User: What surface does this minibinder cover on its target, a bacterial PIN domain-containing protein?

Target: MIVTTDEVLTEFLAFCASDPRLRLEAVLAVQDILDSSGVRVVPQTHSSFLSGLELYRARPDKGYSLTDCISMHLMRTEGLTDVLTNDYHFRQEGFRPLFKS

Starting binder: GVSYKEIAKETERLFPVADDPILAVEIAKKAFDIVTEEADDPEAKEMKKEVGEELDKKLEELKKEKANQ

Computed backbone of the complex, before any changes:
Amino acid sequence: MIVTTDEVLTEFLAFCASDPRLRLEAVLAVQDILDSSGVRVVPQTHSSFLSGLELYRARPDKGYSLTDCISMHLMRTEGLTDVLTNDYHFRQEGFRPLFKS
Amino acid sequence: GVSYKEIAKETERLFPVADDPILAVEIAKKAFDIVTEEADDPEAKEMKKEVGEELDKKLEELKKEKANQ
């Protein structure tokens, strides 16, 4: 089982939004993720937003996005330690990236 | 425009929470393949091939590590 969030999917679509080669294909990729039995997509809630905002406020010297903070809070609540991304932000909070930099 | 290296990095970010690293890479590779399906020119095709090979290599490394457990 792997976990992602509405916020992560939103950022992915935003990244692809202005490139006509990517825009429609990104929708297909997101739909495939939504239909995948091995993927849990955690819905956006106001509660998760506020939890992420608290971490965002608590780390004024870091460059974490709100989306990162929401993901980090989710991981801690669920007891998950492994993250696919090579983003050093997650290593700074004690998570283990699966790809090397 | 957006390079295929940047697209690959963004597909890796799709799963910031991964309890199954092999499944996570498999789905990220599928997402990358879907997003890059329209790559038609030779330079874009070569970049897609290089990135795909990097993802395949990582997948094989993870499978080998699991087999040694």

Advisor: It covers the target's strand around I2 and V3, the stretch from D82 to L84, a helical face bearing F12, F15 and L22, and a patch at F99. All structures and outcomes here come from computation, not experiment.

User: The first trial is P16→M. What happens?

Advisor: Binder P16, in a loop, touches target V8, S71 and F90. With methionine, predicted binding is greatly improved, and this becomes the parent sequence. M16 packs against target V3, T4, S71, L74 and M75 and forms a backbone hydrogen bond with V3. It probably benefits from a long, flexible side chain and the backbone NH that proline lacks.

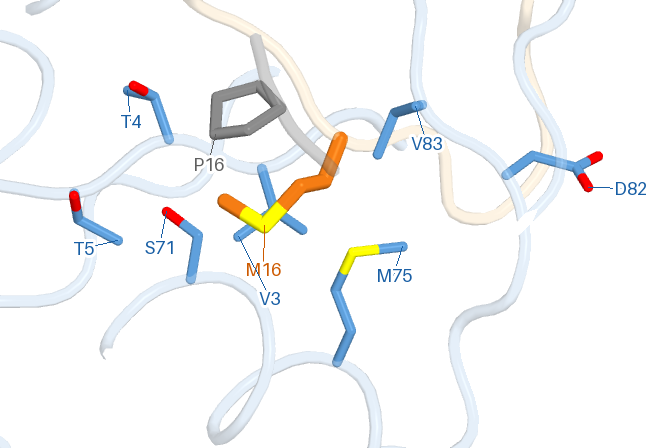
P16→M near target V3, S71 and M75, with the old side chain gray, the new one orange and target residues blue. These views use one predicted model apiece and draw its polar contacts as dashes; the text follows the consensus of the predictions, so the two can differ.

User: What about L62→E?

Advisor: Binder L62, in helix 3, only grazes target F99. The mutation is computed to be unfavorable and is dropped. Glutamate makes no lasting target contact, and its charge may suit this aromatic neighborhood poorly.

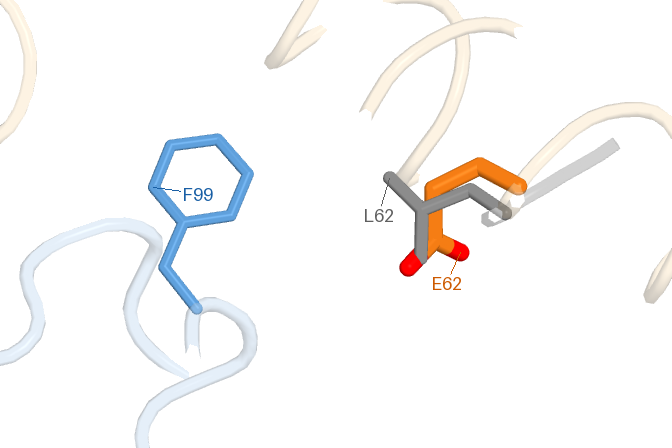
L62→E beside target F99.

User: And R13→M?

Advisor: Binder R13, in helix 1, forms salt bridges with target D68 and D87. The mutant is predicted to bind more weakly, so arginine stays. Methionine just brushes target V8 and L84, and losing the charge pairing is the likely cost.

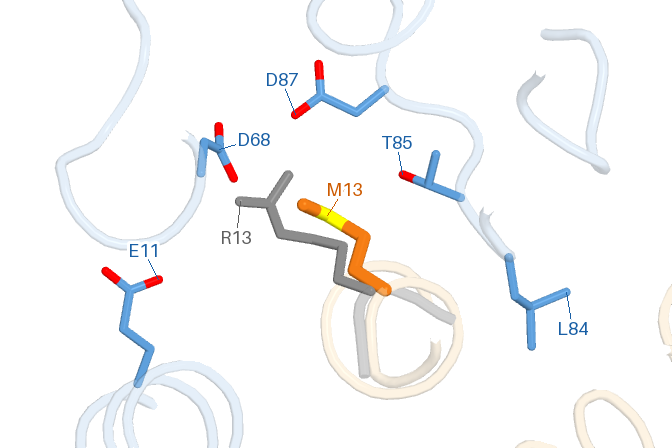
R13→M near target E11, D68 and D87.

User: How does A24→E + K58→V fare?

Advisor: Binder A24, in helix 2, rests against target I2 and L84, while K58, in helix 3, lies on target F99. Predicted binding is sharply reduced, and the pair is discarded. No reliable binding arrangement emerges. A charge among hydrophobic residues could be responsible, but neither mutation is isolated.

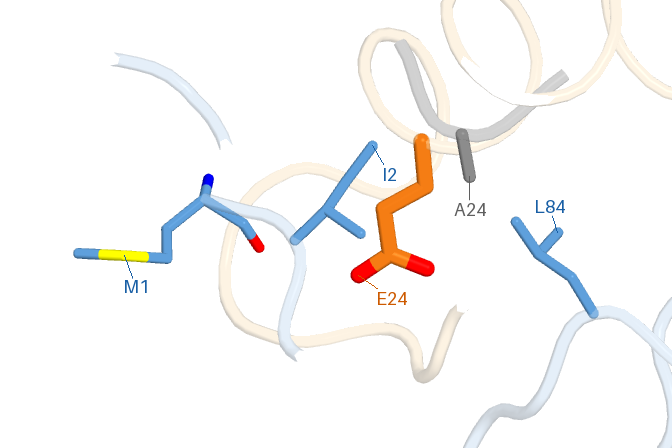
A24→E near target M1, I2 and L84.

User: What does E10→W + V17→F + D19→M + I34→V do?

Advisor: Binder E10 touches target F12 and F15, V17 touches D82 and L98, D19 hydrogen-bonds to M1, and I34 meets L28, A29 and D32. This variant is expected to be a much weaker binder and is set aside. Its placement is too uncertain to show which mutation matters.

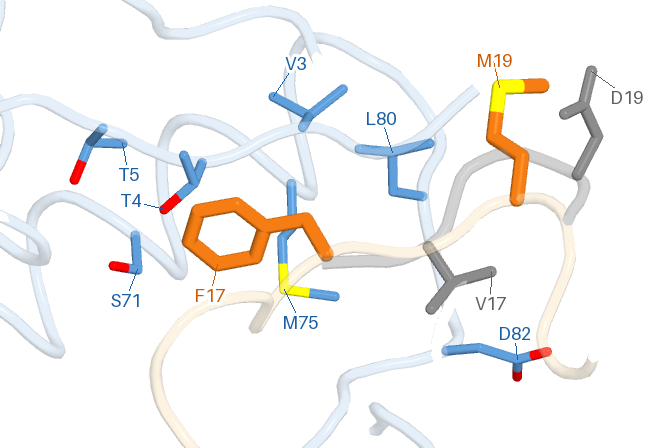
V17→F and D19→M near target V3, L80 and D82.

User: And E12→D + D19→N + I34→L + E38→F?

Advisor: Binder E12 skims target L84 and T85, and E38 sits against the like-charged target E25. D19 and I34 have the contacts just described. Predicted binding is reduced, so the parent sequence stands. D12 gains a backbone hydrogen bond to target T85 and contact with F99, and F38 reaches target R21. Meanwhile, N19 stops packing on target M1, and L34 trades target D32 for E25. These mixed changes point to no single cause.

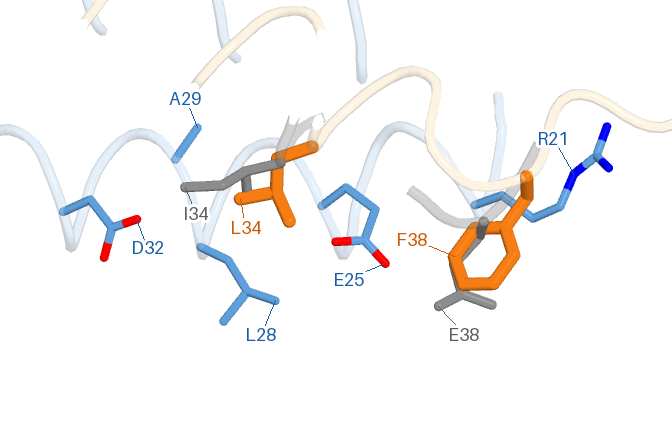
I34→L and E38→F near target R21, E25, L28 and D32.

User: What about L23→A?

Advisor: Binder L23, in helix 2, lies against target G38. Predicted binding is essentially unchanged, and leucine is retained. Alanine only grazes target I2, suggesting that the larger side chain contributes little.

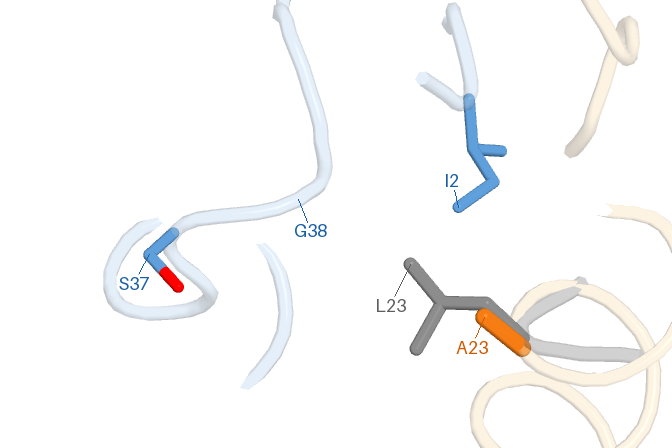
L23→A near target I2, S37 and G38.

User: What comes of E6→K + M16→V?

Advisor: Binder E6 has slight contact with target F15, while M16 nestles among target V3, T4, S71, L74 and M75. The pair is computed to be strongly unfavorable and is dropped. K6 packs on target F15. V16 keeps the backbone bond to target V3 but packs only against M75. Lost reach is a plausible cause, though lysine may contribute.

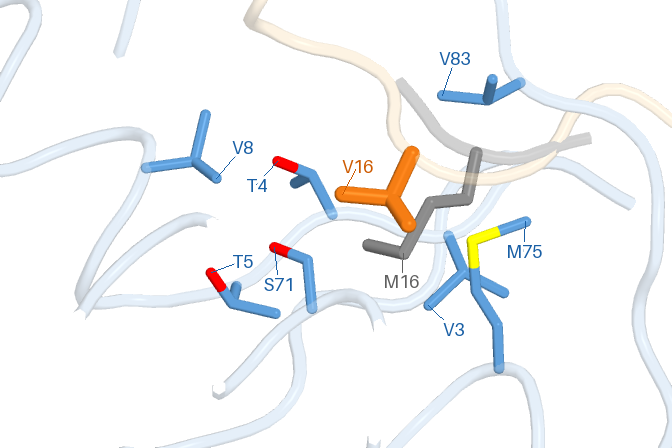
M16→V near target V3, T4, S71 and M75.

User: And E6→F + E12→K?

Advisor: These helix 1 glutamates make only glancing contacts, E6 with target F15 and E12 with target L84 and T85. The variant is predicted to bind more tightly and becomes the parent sequence. F6 has no steady contact, while K12 bonds to the backbone of target T85 and touches F99. Binder R13 swaps its salt bridge from target D87 to E11. D12 made the same contacts as K12, so shedding negative charge near an acidic surface may matter more, though neither mutation is tested alone.

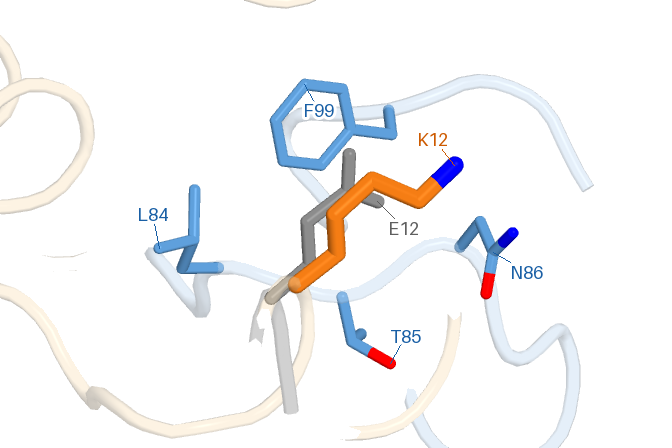
E12→K near target L84, T85 and F99.

User: How about L14→Y + A28→R?

Advisor: Binder L14 packs against target F12 and hydrogen-bonds through its backbone to T4, while A28 brushes target L84. A much weaker binder is expected, and both mutations are dropped. No dependable complex is modelled, so crowding by either larger side chain is only a guess.

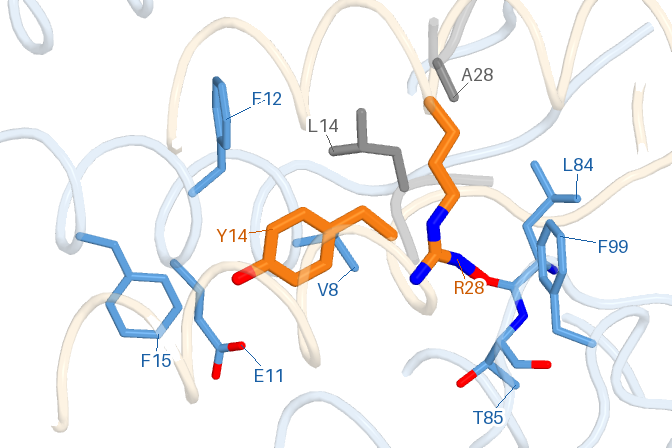
L14→Y and A28→R near target V8, F12 and L84.

User: What does V17→L do?

Advisor: Binder V17, in the loop, touches target D82 and shares a backbone hydrogen bond with it. Predicted binding is greatly reduced, so valine stays. Leucine keeps that bond and adds target I2, V83 and L98, while binder R13, D19 and E38 each lose a packing contact. The extra bulk may shift the binder, and valine's branching may better suit a strand-like backbone.

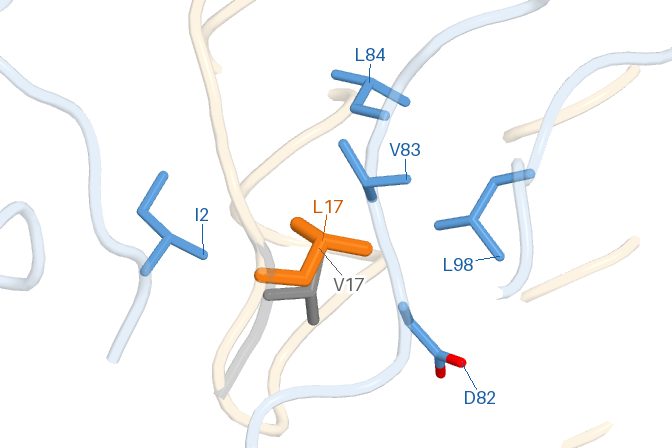
V17→L near target I2, D82, V83 and L98.

User: And E10→D + D20→N?

Advisor: Binder E10 touches target F15 near the like-charged E11, and D20 grazes target M1 and I2. The pair is predicted to bind far more weakly and is discarded. Both new residues keep the same contacts, and the small shifts elsewhere do not explain the loss.

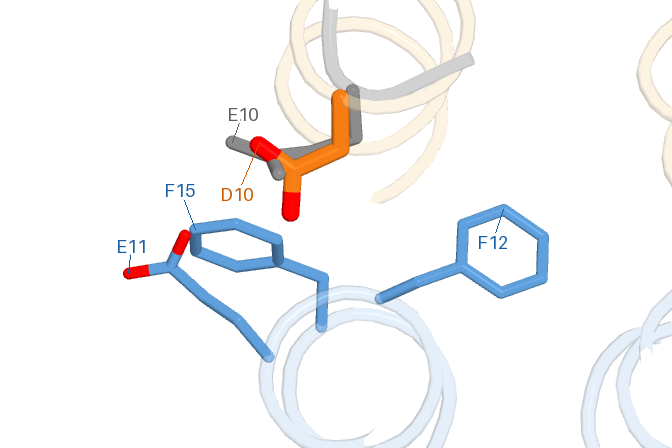
E10→D near target E11, F12 and F15.

User: What about the binder's F15→Y?

Advisor: This loop residue packs against target I2, T4, I33 and L84, with a backbone bond to L84. The mutation is computed to be highly unfavorable, so phenylalanine remains. Tyrosine keeps most contacts, but binder K12 and R13 lose their bonds to target T85 and E11. Its hydroxyl probably fits poorly in this largely hydrophobic pocket.

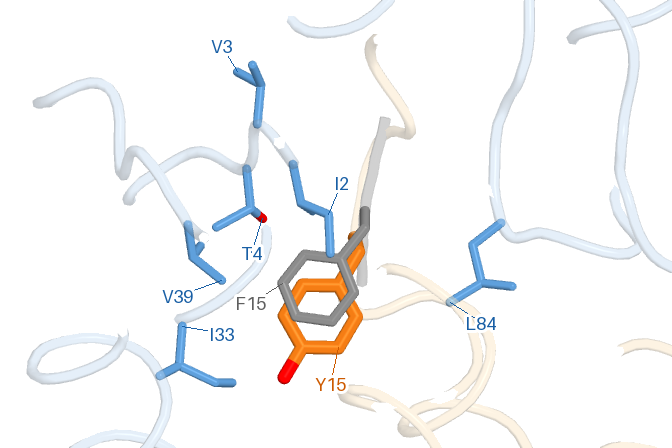
F15→Y near target I2, T4, I33 and L84.

User: How does V17→F + A18→M + L23→A + A28→I fare?

Advisor: Binder V17 and A18 form backbone bonds with target D82 and M1, respectively. L23 touches target I2 and G38, and A28 skims target L84. Predicted binding is sharply reduced, and the set is dropped. F17 loses the D82 bond, M18 reaches target L80, and A23 makes little contact. F17 and I28 both meet target L84, while binder F15 stops packing there. Crowding seems plausible, but no single mutation can be blamed.

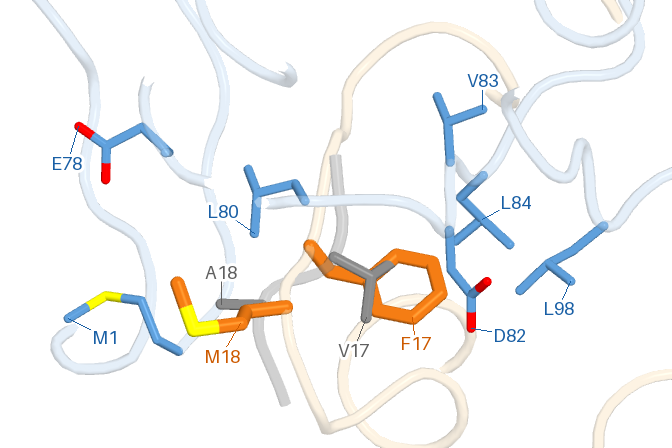
V17→F and A18→M near target M1, L80, D82 and L84.

User: And V2→I + T11→I + K30→R + L55→F?

Advisor: Binder V2 touches target L22, T11 touches F12, K30 forms a salt bridge with D32, and L55 lies on F99. This variant is expected to be a stronger binder and becomes the parent sequence. All four keep those partners. Binder I2 adds target F15, R30 adds a hydrogen bond to target S36, and binder L14 gains target V8 and L9. Fuller hydrophobic packing and the extra bond may both help, so the credit goes to the set.

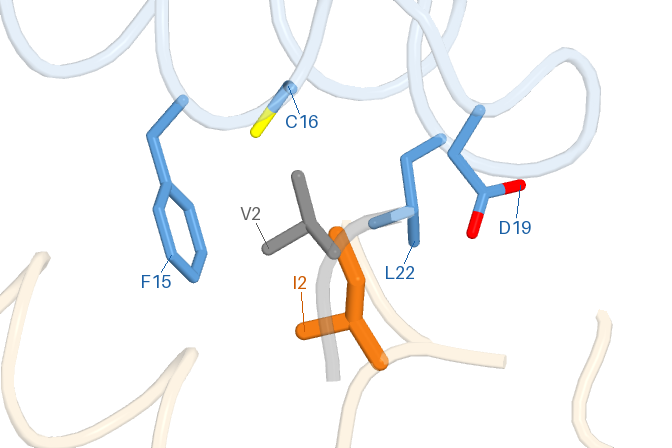
V2→I near target F15, D19 and L22.

User: What does V17→L do in this background?

Advisor: Binder V17 still touches and bonds to target D82. The mutant is predicted to bind more weakly, and valine stays. Leucine adds target I2 and V83, but binder E10 loses target F12. The penalty is smaller than before, yet again suggests limited room.

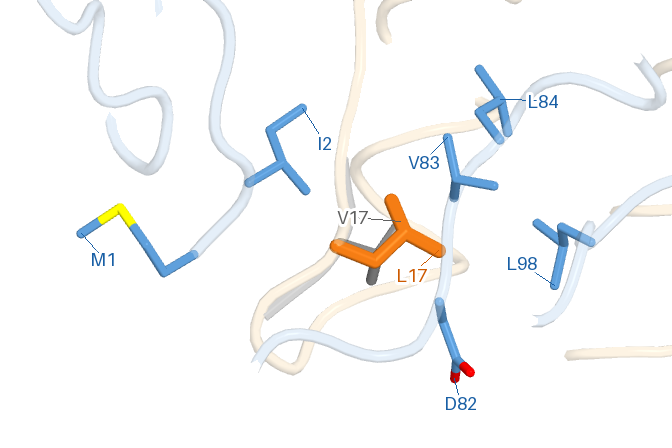
V17→L near target I2, D82 and V83.

User: Which design is best overall?

Advisor: The one carrying V2→I + E6→F + T11→I + E12→K + P16→M + K30→R + L55→F. It is predicted to bind far more tightly than the start, with a confidently modelled interface.

Final binder: GISYKFIAKEIKRLFMVADDPILAVEIAKRAFDIVTEEADDPEAKEMKKEVGEEFDKKLEELKKEKANQ

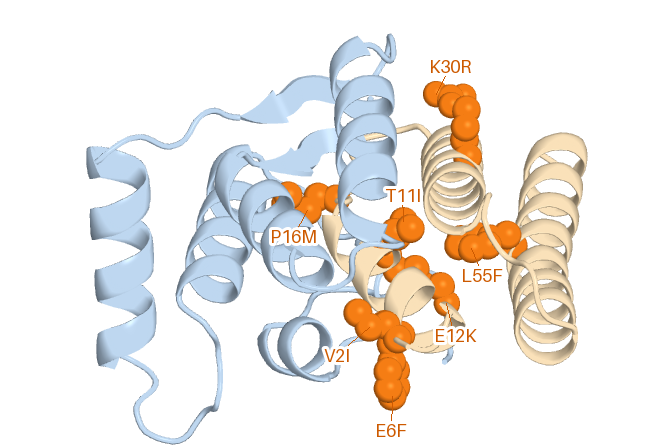
The final complex, with the target pale blue, the binder pale orange and the mutated side chains as orange spheres.

User: So what does this target want from a binder?

Advisor: The predictions favor a binder loop at positions 15 to 19 that pairs its backbone with target M1, V3, D82 and L84. It does best with phenylalanine at 15, a long hydrophobic methionine at 16 and a compact valine at 17. Arginine at binder 13 suits the nearby acidic residues.

With evidence only from combined mutations, they also favor hydrophobic side chains at binder 2, 11 and 55, against target L22, F12 and F99, along with arginine at 30 and the loss of negative charge at 6 and 12. Binder 23 tolerates alanine.

They argue against proline at binder 16, a hydroxyl at 15, extra bulk at 17, loss of charge at 13 and glutamate at 62.